Designing a minibinder against flavodoxin

The binder covered a stretch of flavodoxin made mostly of loops: some rich in aromatic residues, one acidic, and another leading toward a helix with both hydrophobic and basic side chains. All structures and effects on binding here are a model's presumably reasonable guesses, not measurements.

Target sequence: METNVLVAYFSCTNVTRKVVADLAAITKGDLFAITPQDAYTKEDLDWQNKNSRTSKEKEDPSFRPAIANSVAHMEKYDTIYLGFPIWWYKAPNIILTFLESYDFSGKTIIPFCTSGESDFGSTVSLLKKVCSETAVWKTGRVCNGHPSRELLTRWVHKL

Starting binder: QDFFSRHPGPPETDEERASVIISRAANQAENGMSNEDAVALAFELFQRYGRFPAEVVERVFERSVQYYPFIPDVDEFKRLFREELRRRQ

The predicted pose of the binder on its target:
Amino acid sequence: METNVLVAYFSCTNVTRKVVADLAAITKGDLFAITPQDAYTKEDLDWQNKNSRTSKEKEDPSFRPAIANSVAHMEKYDTIYLGFPIWWYKAPNIILTFLESYDFSGKTIIPFCTSGESDFGSTVSLLKKVCSETAVWKTGRVCNGHPSRELLTRWVHKL
Amino acid sequence: QDFFSRHPGPPETDEERASVIISRAANQAENGMSNEDAVALAFELFQRYGRFPAEVVERVFERSVQYYPFIPDVDEFKRLFREELRRRQ
Repeated sequence: METNVLVAYFSCTNVTRKVVADLAAITKGDLFAITPQDAYTKEDLDWQNKNSRTSKEKEDPSFRPAIANSVAHMEKYDTIYLGFPIWWYKAPNIILTFLESYDFSGKTIIPFCTSGESDFGSTVSLLKKVCSETAVWKTGRVCNGHPSRELLTRWVHKL
Repeated sequence: QDFFSRHPGPPETDEERASVIISRAANQAENGMSNEDAVALAFELFQRYGRFPAEVVERVFERSVQYYPFIPDVDEFKRLFREELRRRQ
């Protein structure tokens, strides 16, 4: 059966892009790179600097970084793989921008993350709050070990 | 260099730090480290990096392990982890 799968992701590194490419190949899904209006620079990503952009965004959980692109015809997708790094045990605020930009009612959302070393923590419960209660959230997958395409295939087939 | 300082947005609480430690061990076990060595790694890191209340470690373990379903003998991994946690109380 053909499904309408979207693989949407935000990444500042090549690591998330590799996992995303594998998932798109496995699912035959459409790729969507969630592209910030203002790209994150190396200085923005300096978590050790309390004045860096990512550090400031951490301290303002209501802030919504703008997205430069949009999904054409979100209505055709019934399954969304949603990929992002974990920043300070949370999804980056731009993921909230993405989720607030569309109606996810009745869709299945499958989160996957890359992080330095952590699990999702409270991230999924926070993301659920900005979506319709009819959206179906799967457990998802922590990809911080850079899983092989074979492991990702097993995961997708187990869903 | 601090174990936790190597990734963007370092953990700020014992729960978050325990998540990093447990995820490292579970990931190693899923990728070929023996369950005994992976559990030993986790508890070596707990010992090195502070005092972690057993209740916090247990709660984080039960959440984190669900993301690593392909540890070859995940039931053994869970058993060994829980045994070591009890032994160190």

In this 89-residue binder, the N-terminal loop lay against target Trp47, helices 1 and 3 met the acidic loop around target Asp119, and the loop after helix 3 reached target Leu151 and Trp155. Each round applied swaps to the best design so far, called the reference. Swaps always name binder residues.

1. S5Y/P69E changed two loop residues that only grazed the target, Ser5 at its Trp47 and Pro69 at its Arg141 and Lys158. The pair was predicted to be neutral and was not kept. Tyr5 rested on target Trp47 and Glu69 formed a salt bridge with target Lys158, perhaps too exposed to water to add much.

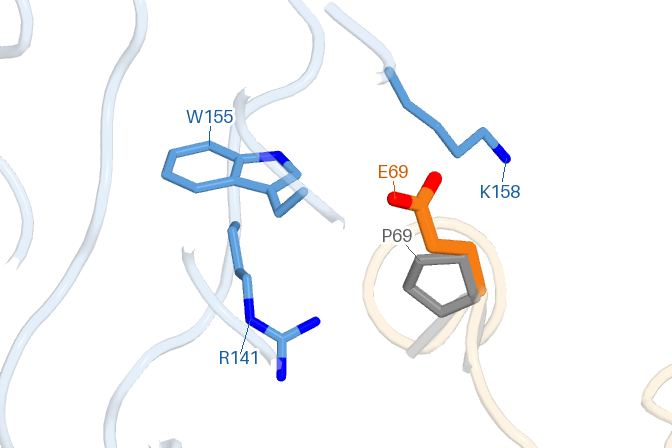
P69E near target Arg141, Trp155 and Lys158, with the old side chain gray, the new one orange and target residues blue. In every panel, a dashed line is a polar contact in that particular model; the text counts only contacts that most of the models share.

2. S5T/H7F/Q66S/F70D replaced residues lying, respectively, by target Trp47, Gly116, Thr139 and the Leu151 helix. Predicted binding hardly changed, and the reference stood. Phe7 met target Glu117, while Ser66 largely let go. Asp70 kept target Leu151 and paired with Arg141, a salt bridge that may have offset the lost aromatic packing.

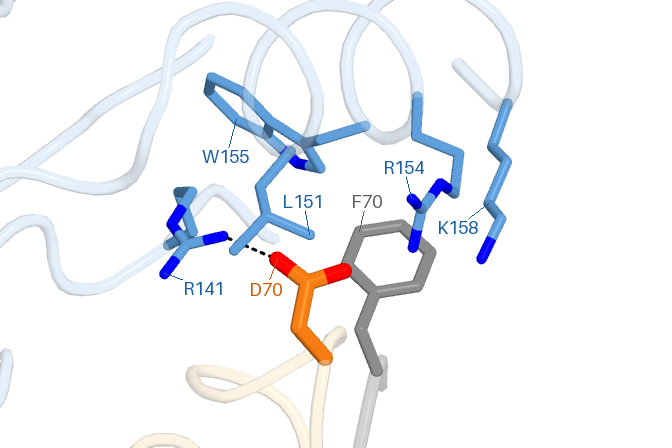
F70D among target Arg141, Leu151, Arg154 and Trp155.

3. In H7S/S19L/N27L/S64N, both serines had hydrogen-bonded to target Asp119, His7 had touched target Gly116, and Asn27 had skimmed target Asn144. The calculation disfavored the set. The binder shifted: Asn64 still bonded to Asp119, but Leu19 could only lean on it, and binder Arg63 lost its salt bridge there. Covering a carboxylate while disturbing its polar partners was plausibly costly.

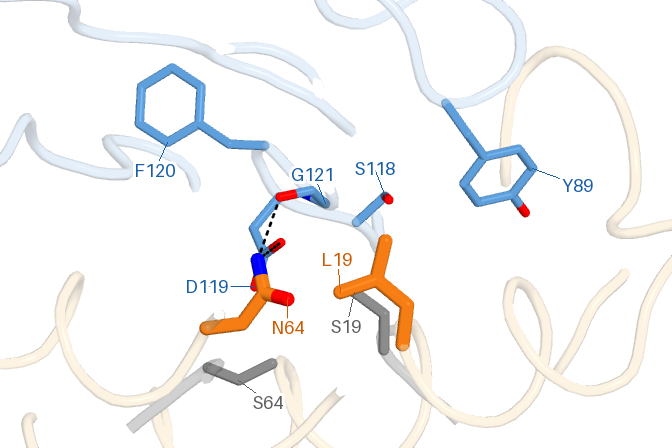
S19L/S64N around target Tyr89, Asp119 and Gly121.

4. E16D/S23R/N27M/E30Y altered helix 1 where it faced target Tyr89, Ser118, Asn144 and Arg141, respectively. These swaps were expected to hurt badly. No reliable placement of the binder emerged, so contacts could not explain the result. Arginine may have been too bulky for position 23, and Tyr30 lacked the charge to pair with target Arg141.

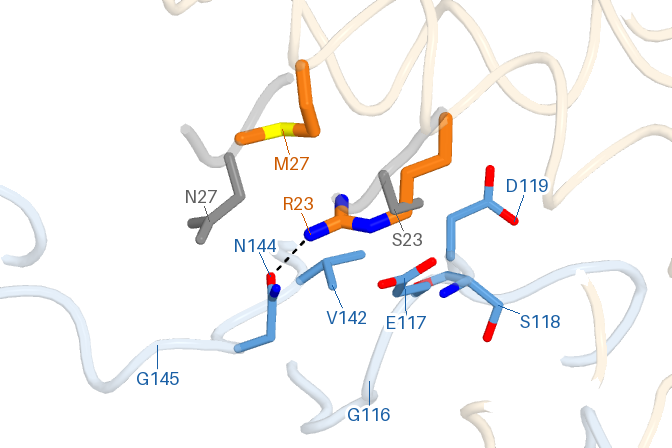
S23R/N27M beside target Ser118, Asp119 and Asn144.

5. N27L/E30D/Y67R/F70V included two aromatic residues: Tyr67 had lain across target Asp119, Phe120 and Val142, and Phe70 against the Leu151 helix. The variant was predicted to bind more weakly. Asp30 preserved the salt bridge to target Arg141, but Arg67 no longer covered target Asp119, and Val70 fell short of target Trp155 and Lys158. Reduced packing was a likely cause.

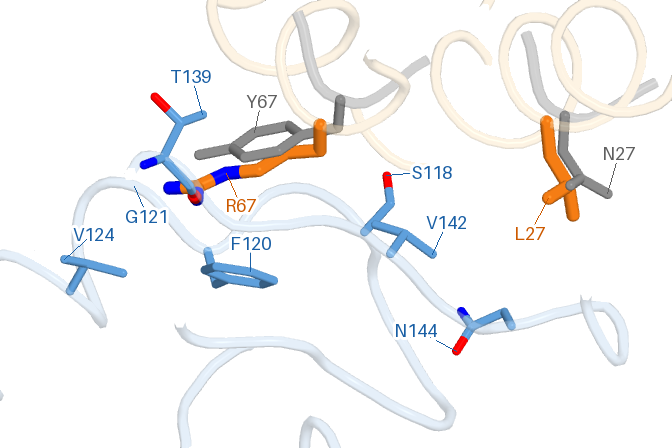
Y67R/N27L with target Phe120, Thr139, Val142 and Asn144.

6. R6D/H7Y/E12P/S23N replaced Arg6, which had no lasting partner, and residues touching target Gly116, Lys58 and Ser118. The combination was predicted to be strongly deleterious. The model could not settle on a bound arrangement, leaving the cause open, although proline could not have kept Glu12's salt bridge to target Lys58.

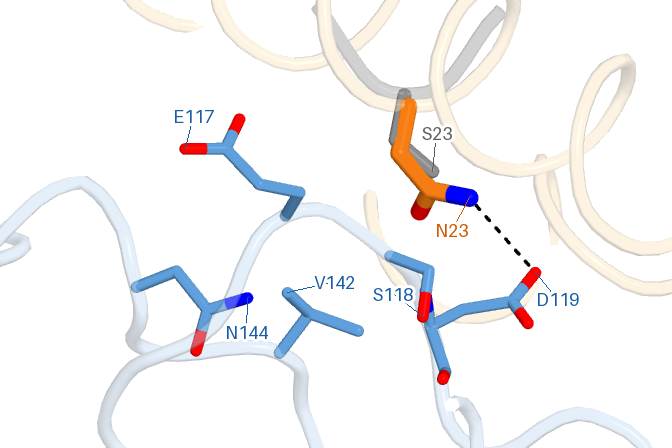
S23N near target Glu117, Ser118 and Asp119.

7. E16Q/E44R exchanged Glu16, which rested on target Tyr89, and Glu44, which had no steady target contact from helix 2. The modelled interface improved, and this design became the reference. Gln16 stayed on Tyr89, joined by binder Pro11, Val20 and a backbone hydrogen bond from Gly9. Shedding negative charge may have suited the nearby acidic loop, though neither swap was tested alone.

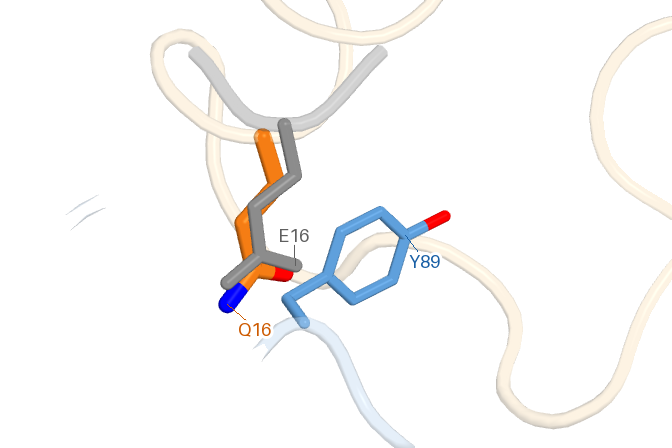
E16Q beside target Tyr89.

8. Q16M/Y68F removed polar groups from residues touching target Tyr89 and Val142. Weaker binding was predicted. Phe68 stayed on Val142 and Met16 additionally reached target Trp88, but binder Gly9 and Pro11 lost hold of Tyr89. The added hydrophobic contact apparently did not repay the disturbance to the N-terminal loop.

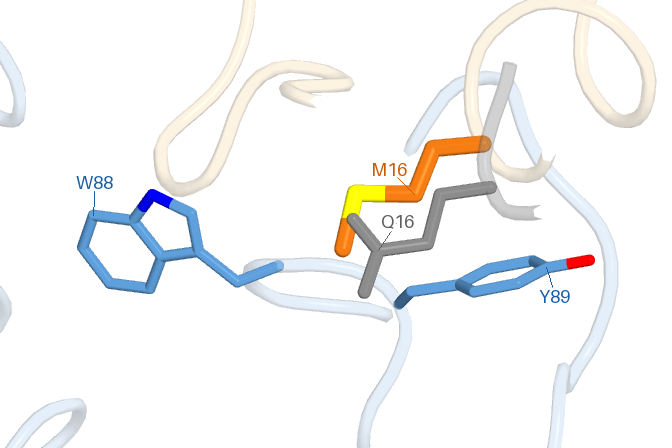
Q16M with target Trp88 and Tyr89.

9. G9L/P11V/E30D/S64K changed both loop residues on target Tyr89, along with partners of target Arg141 and Asp119. The calculation strongly disfavored it and gave no trustworthy complex to inspect. Glycine and proline may have been shaping the loop, or lysine may have overfilled the space beside Asp119.

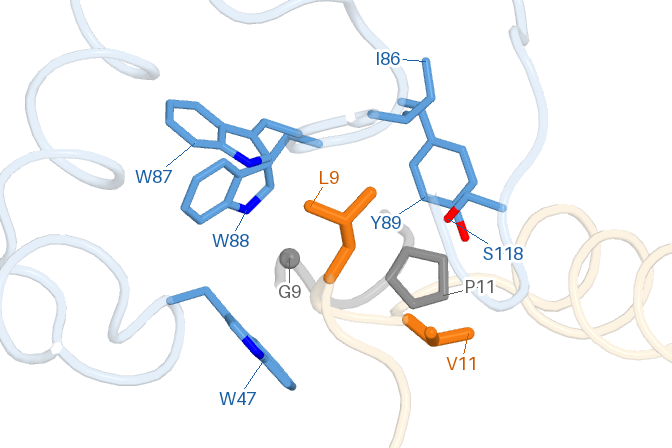
G9L/P11V near target Trp47, Trp88 and Tyr89.

10. V20I/F70I replaced Val20, on target Tyr89 and Glu117, and Phe70, on the Leu151 helix. The design was predicted to bind more tightly and became the reference. Ile20 also reached target Ser118, while Ile70 kept target Leu151, Arg154 and Trp155 but gave up Lys158. A snugger hydrophobic fit at either site could explain the gain.

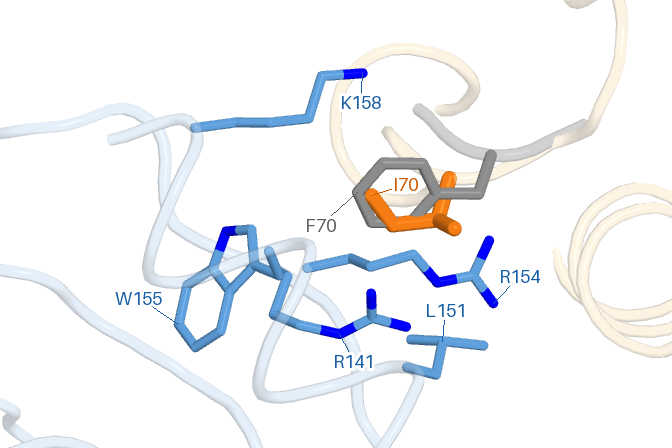
F70I against target Leu151, Arg154, Trp155 and Lys158.

11. Before P8R/N31D/R63M/Y67E, Pro8 nestled against target Trp47 and Trp87, Asn31 brushed target Leu151, Arg63 paired with target Asp119, and Tyr67 covered target Phe120 and Val142. The swaps were expected to hurt severely. No dependable binding geometry was found, but removing a positive charge and adding a negative one near Asp119 could have caused repulsion.

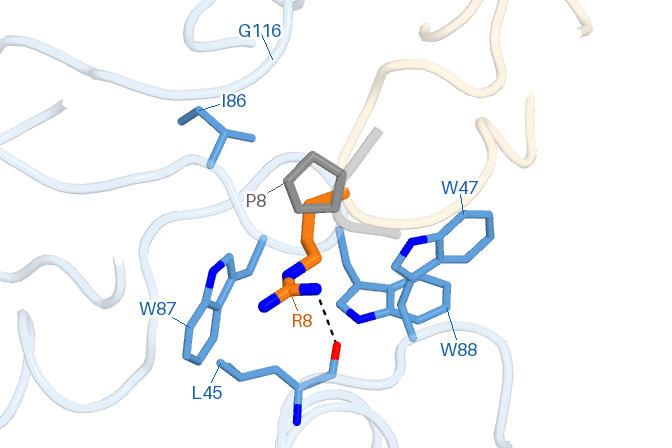
P8R among target Leu45, Trp47, Trp87 and Trp88.

12. E12L/I70L changed the salt-bridge partner of target Lys58 and the residue on the Leu151 helix. The modelled interface deteriorated sharply. Leu70 touched the same residues as isoleucine had, whereas Leu12 found no stable partner, and binder Gly9 and Ile20 lost target Tyr89. The salt bridge may have steadied the loop, although leucine's shape at position 70 could also have mattered.

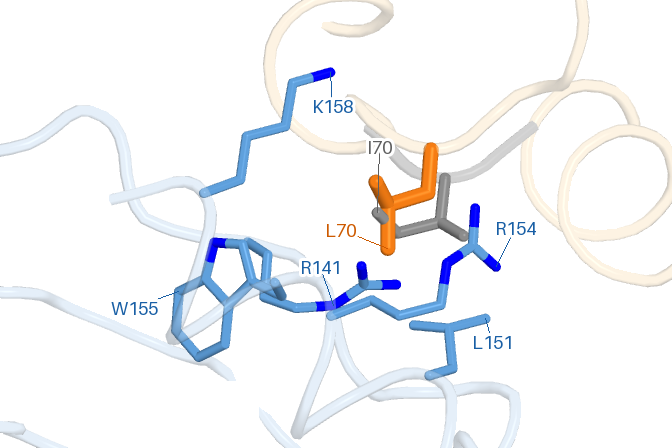
I70L against target Leu151, Arg154 and Trp155.

13. H7T/P8F/N31R/Y67W replaced His7 on target Glu117, Pro8 on target Trp47 and Trp87, Asn31 near target Leu151, and Tyr67 on target Phe120 and Val142. The set was predicted to be beneficial and was carried forward. Phe8 retained the backbone bond to target Trp88 and extended its packing to target Leu45, Thr54 and Trp88. Trp67 added target Gly121 and a hydrogen bond to the Thr139 backbone. Thr7 bonded to target Tyr89, and Arg31 to the backbone of target Gly145. The larger rings probably filled their sites better, but the credit belonged to the set.

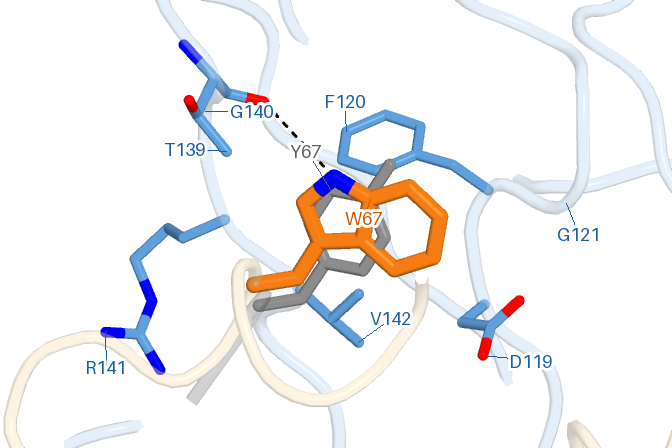
Y67W among target Asp119, Phe120, Thr139 and Val142.

14. W67Y/P69M restored tyrosine over target Phe120 and replaced Pro69, which now touched target Arg141 and Trp155 and bonded through its backbone to target Lys158. Much weaker binding was predicted. Tyr67 lost target Asp119 and Gly121 and the hydrogen bonds to Thr139 and Val142, while Met69 scarcely reached the target. Both the indole's breadth and proline's rigidity may have held this segment in place.

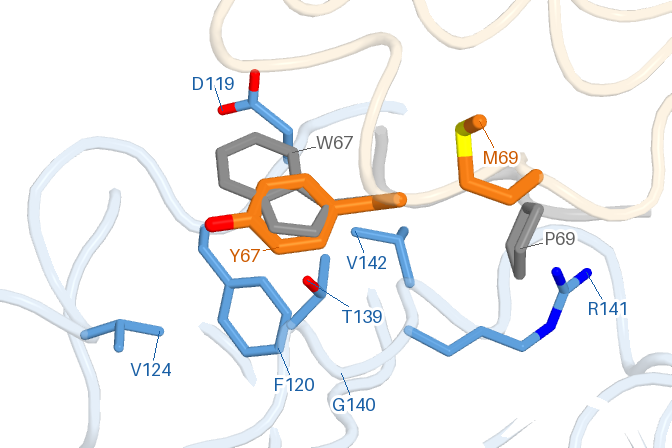
W67Y/P69M near target Phe120, Thr139 and Arg141.

15. R31T/S64Y exchanged residues hydrogen-bonded to target Gly145 and Asp119. The pair was heavily disfavored by the calculation. Thr31 merely brushed target Leu151, and Tyr64 pressed on target Asp119 and Gly121 without the serine's bond. Bulk seemed a poor substitute for those polar contacts.

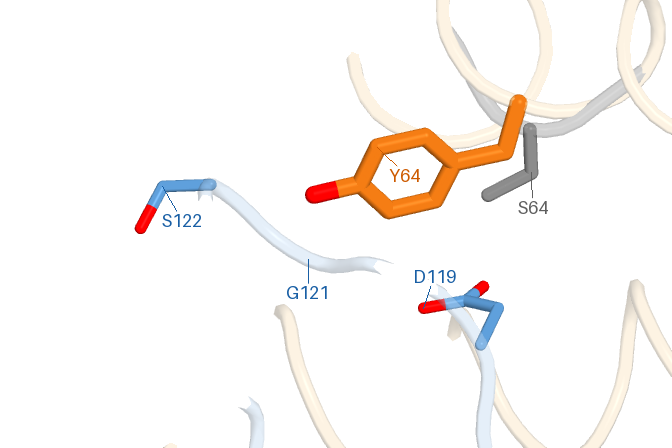
S64Y beside target Asp119, Gly121 and Ser122.

16. F8I/Q66R/W67Y/I70S altered residues on the target's Trp47 cluster, Thr139, Phe120 and Leu151 helix, respectively. It was predicted to be deleterious. Ile8 lost target Thr54, Arg66 made only glancing contact, Tyr67 again lost target Asp119 and Gly121, and Ser70 kept only Leu151. The smaller side chains at 8, 67 and 70 probably buried less surface.

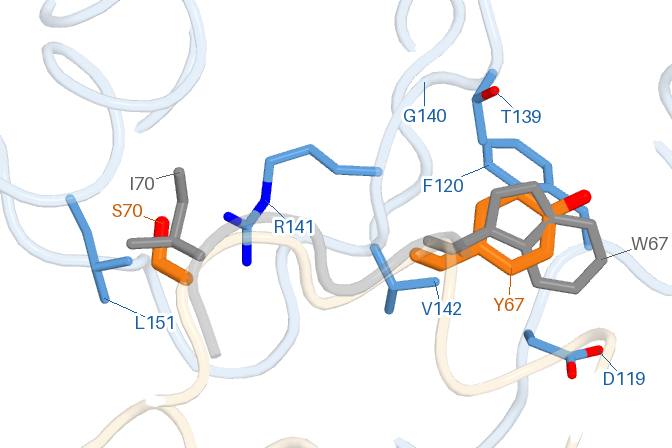
W67Y/I70S with target Phe120, Val142 and Leu151.

17. P11V/R31P changed Pro11, by now only grazing target Tyr89, and Arg31, bonded to target Gly145. The modelled interface deteriorated greatly. Val11 remained marginal, Pro31 had no lasting contact, and binder Phe3 and Arg6 lost interactions with target Glu117. Proline could not donate arginine's hydrogen bond and may also have distorted helix 1.

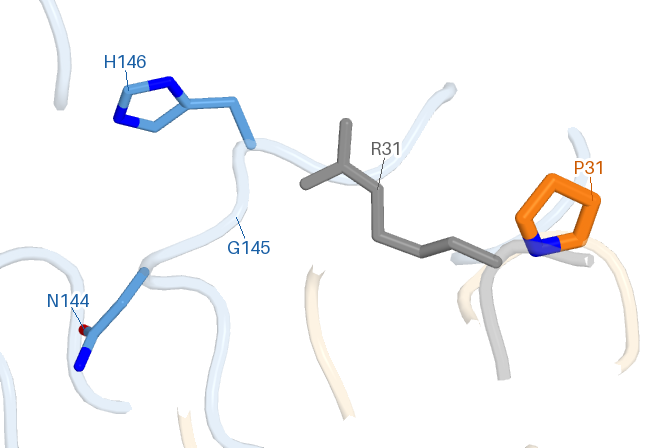
R31P near target Asn144, Gly145 and His146.

The best design came from round 13. It carried H7T/P8F/E16Q/V20I/N31R/E44R/Y67W/F70I and was predicted to bind far more tightly than the start.

Final binder: QDFFSRTFGPPETDEQRASIIISRAANQAERGMSNEDAVALAFRLFQRYGRFPAEVVERVFERSVQWYPIIPDVDEFKRLFREELRRRQ

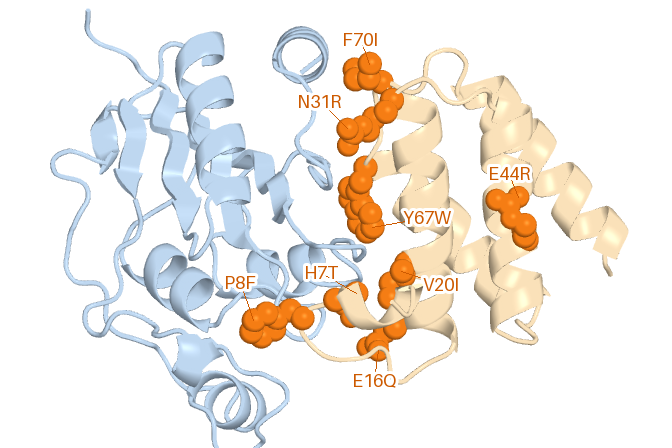
The final complex, with the target pale blue, the binder pale orange and side chains that differ from the start as orange spheres.

The predictions favored large aromatic residues at two binder positions: phenylalanine at 8, among target Trp47, Trp87 and Trp88, and tryptophan at 67, over target Phe120 and Val142. Isoleucine suited position 20, by target Tyr89, and position 70, on the Leu151 helix, with proline at 69. Around the target's acidic loop, the favored design offered Ser19, Ser23 and Ser64 to Asp119, and Arg6 and Arg24 to Glu117. Binder Thr7 and Gln16 met target Tyr89, binder Glu30 paired with target Arg141, and binder Arg31 reached the backbone of target Gly145.

The calculation disfavored sets that enlarged those serines, put a charge at 67, shrank the aromatic anchors, or replaced binder Glu12 or Arg31. Because every round combined swaps, these preferences remained inferences about the individual positions.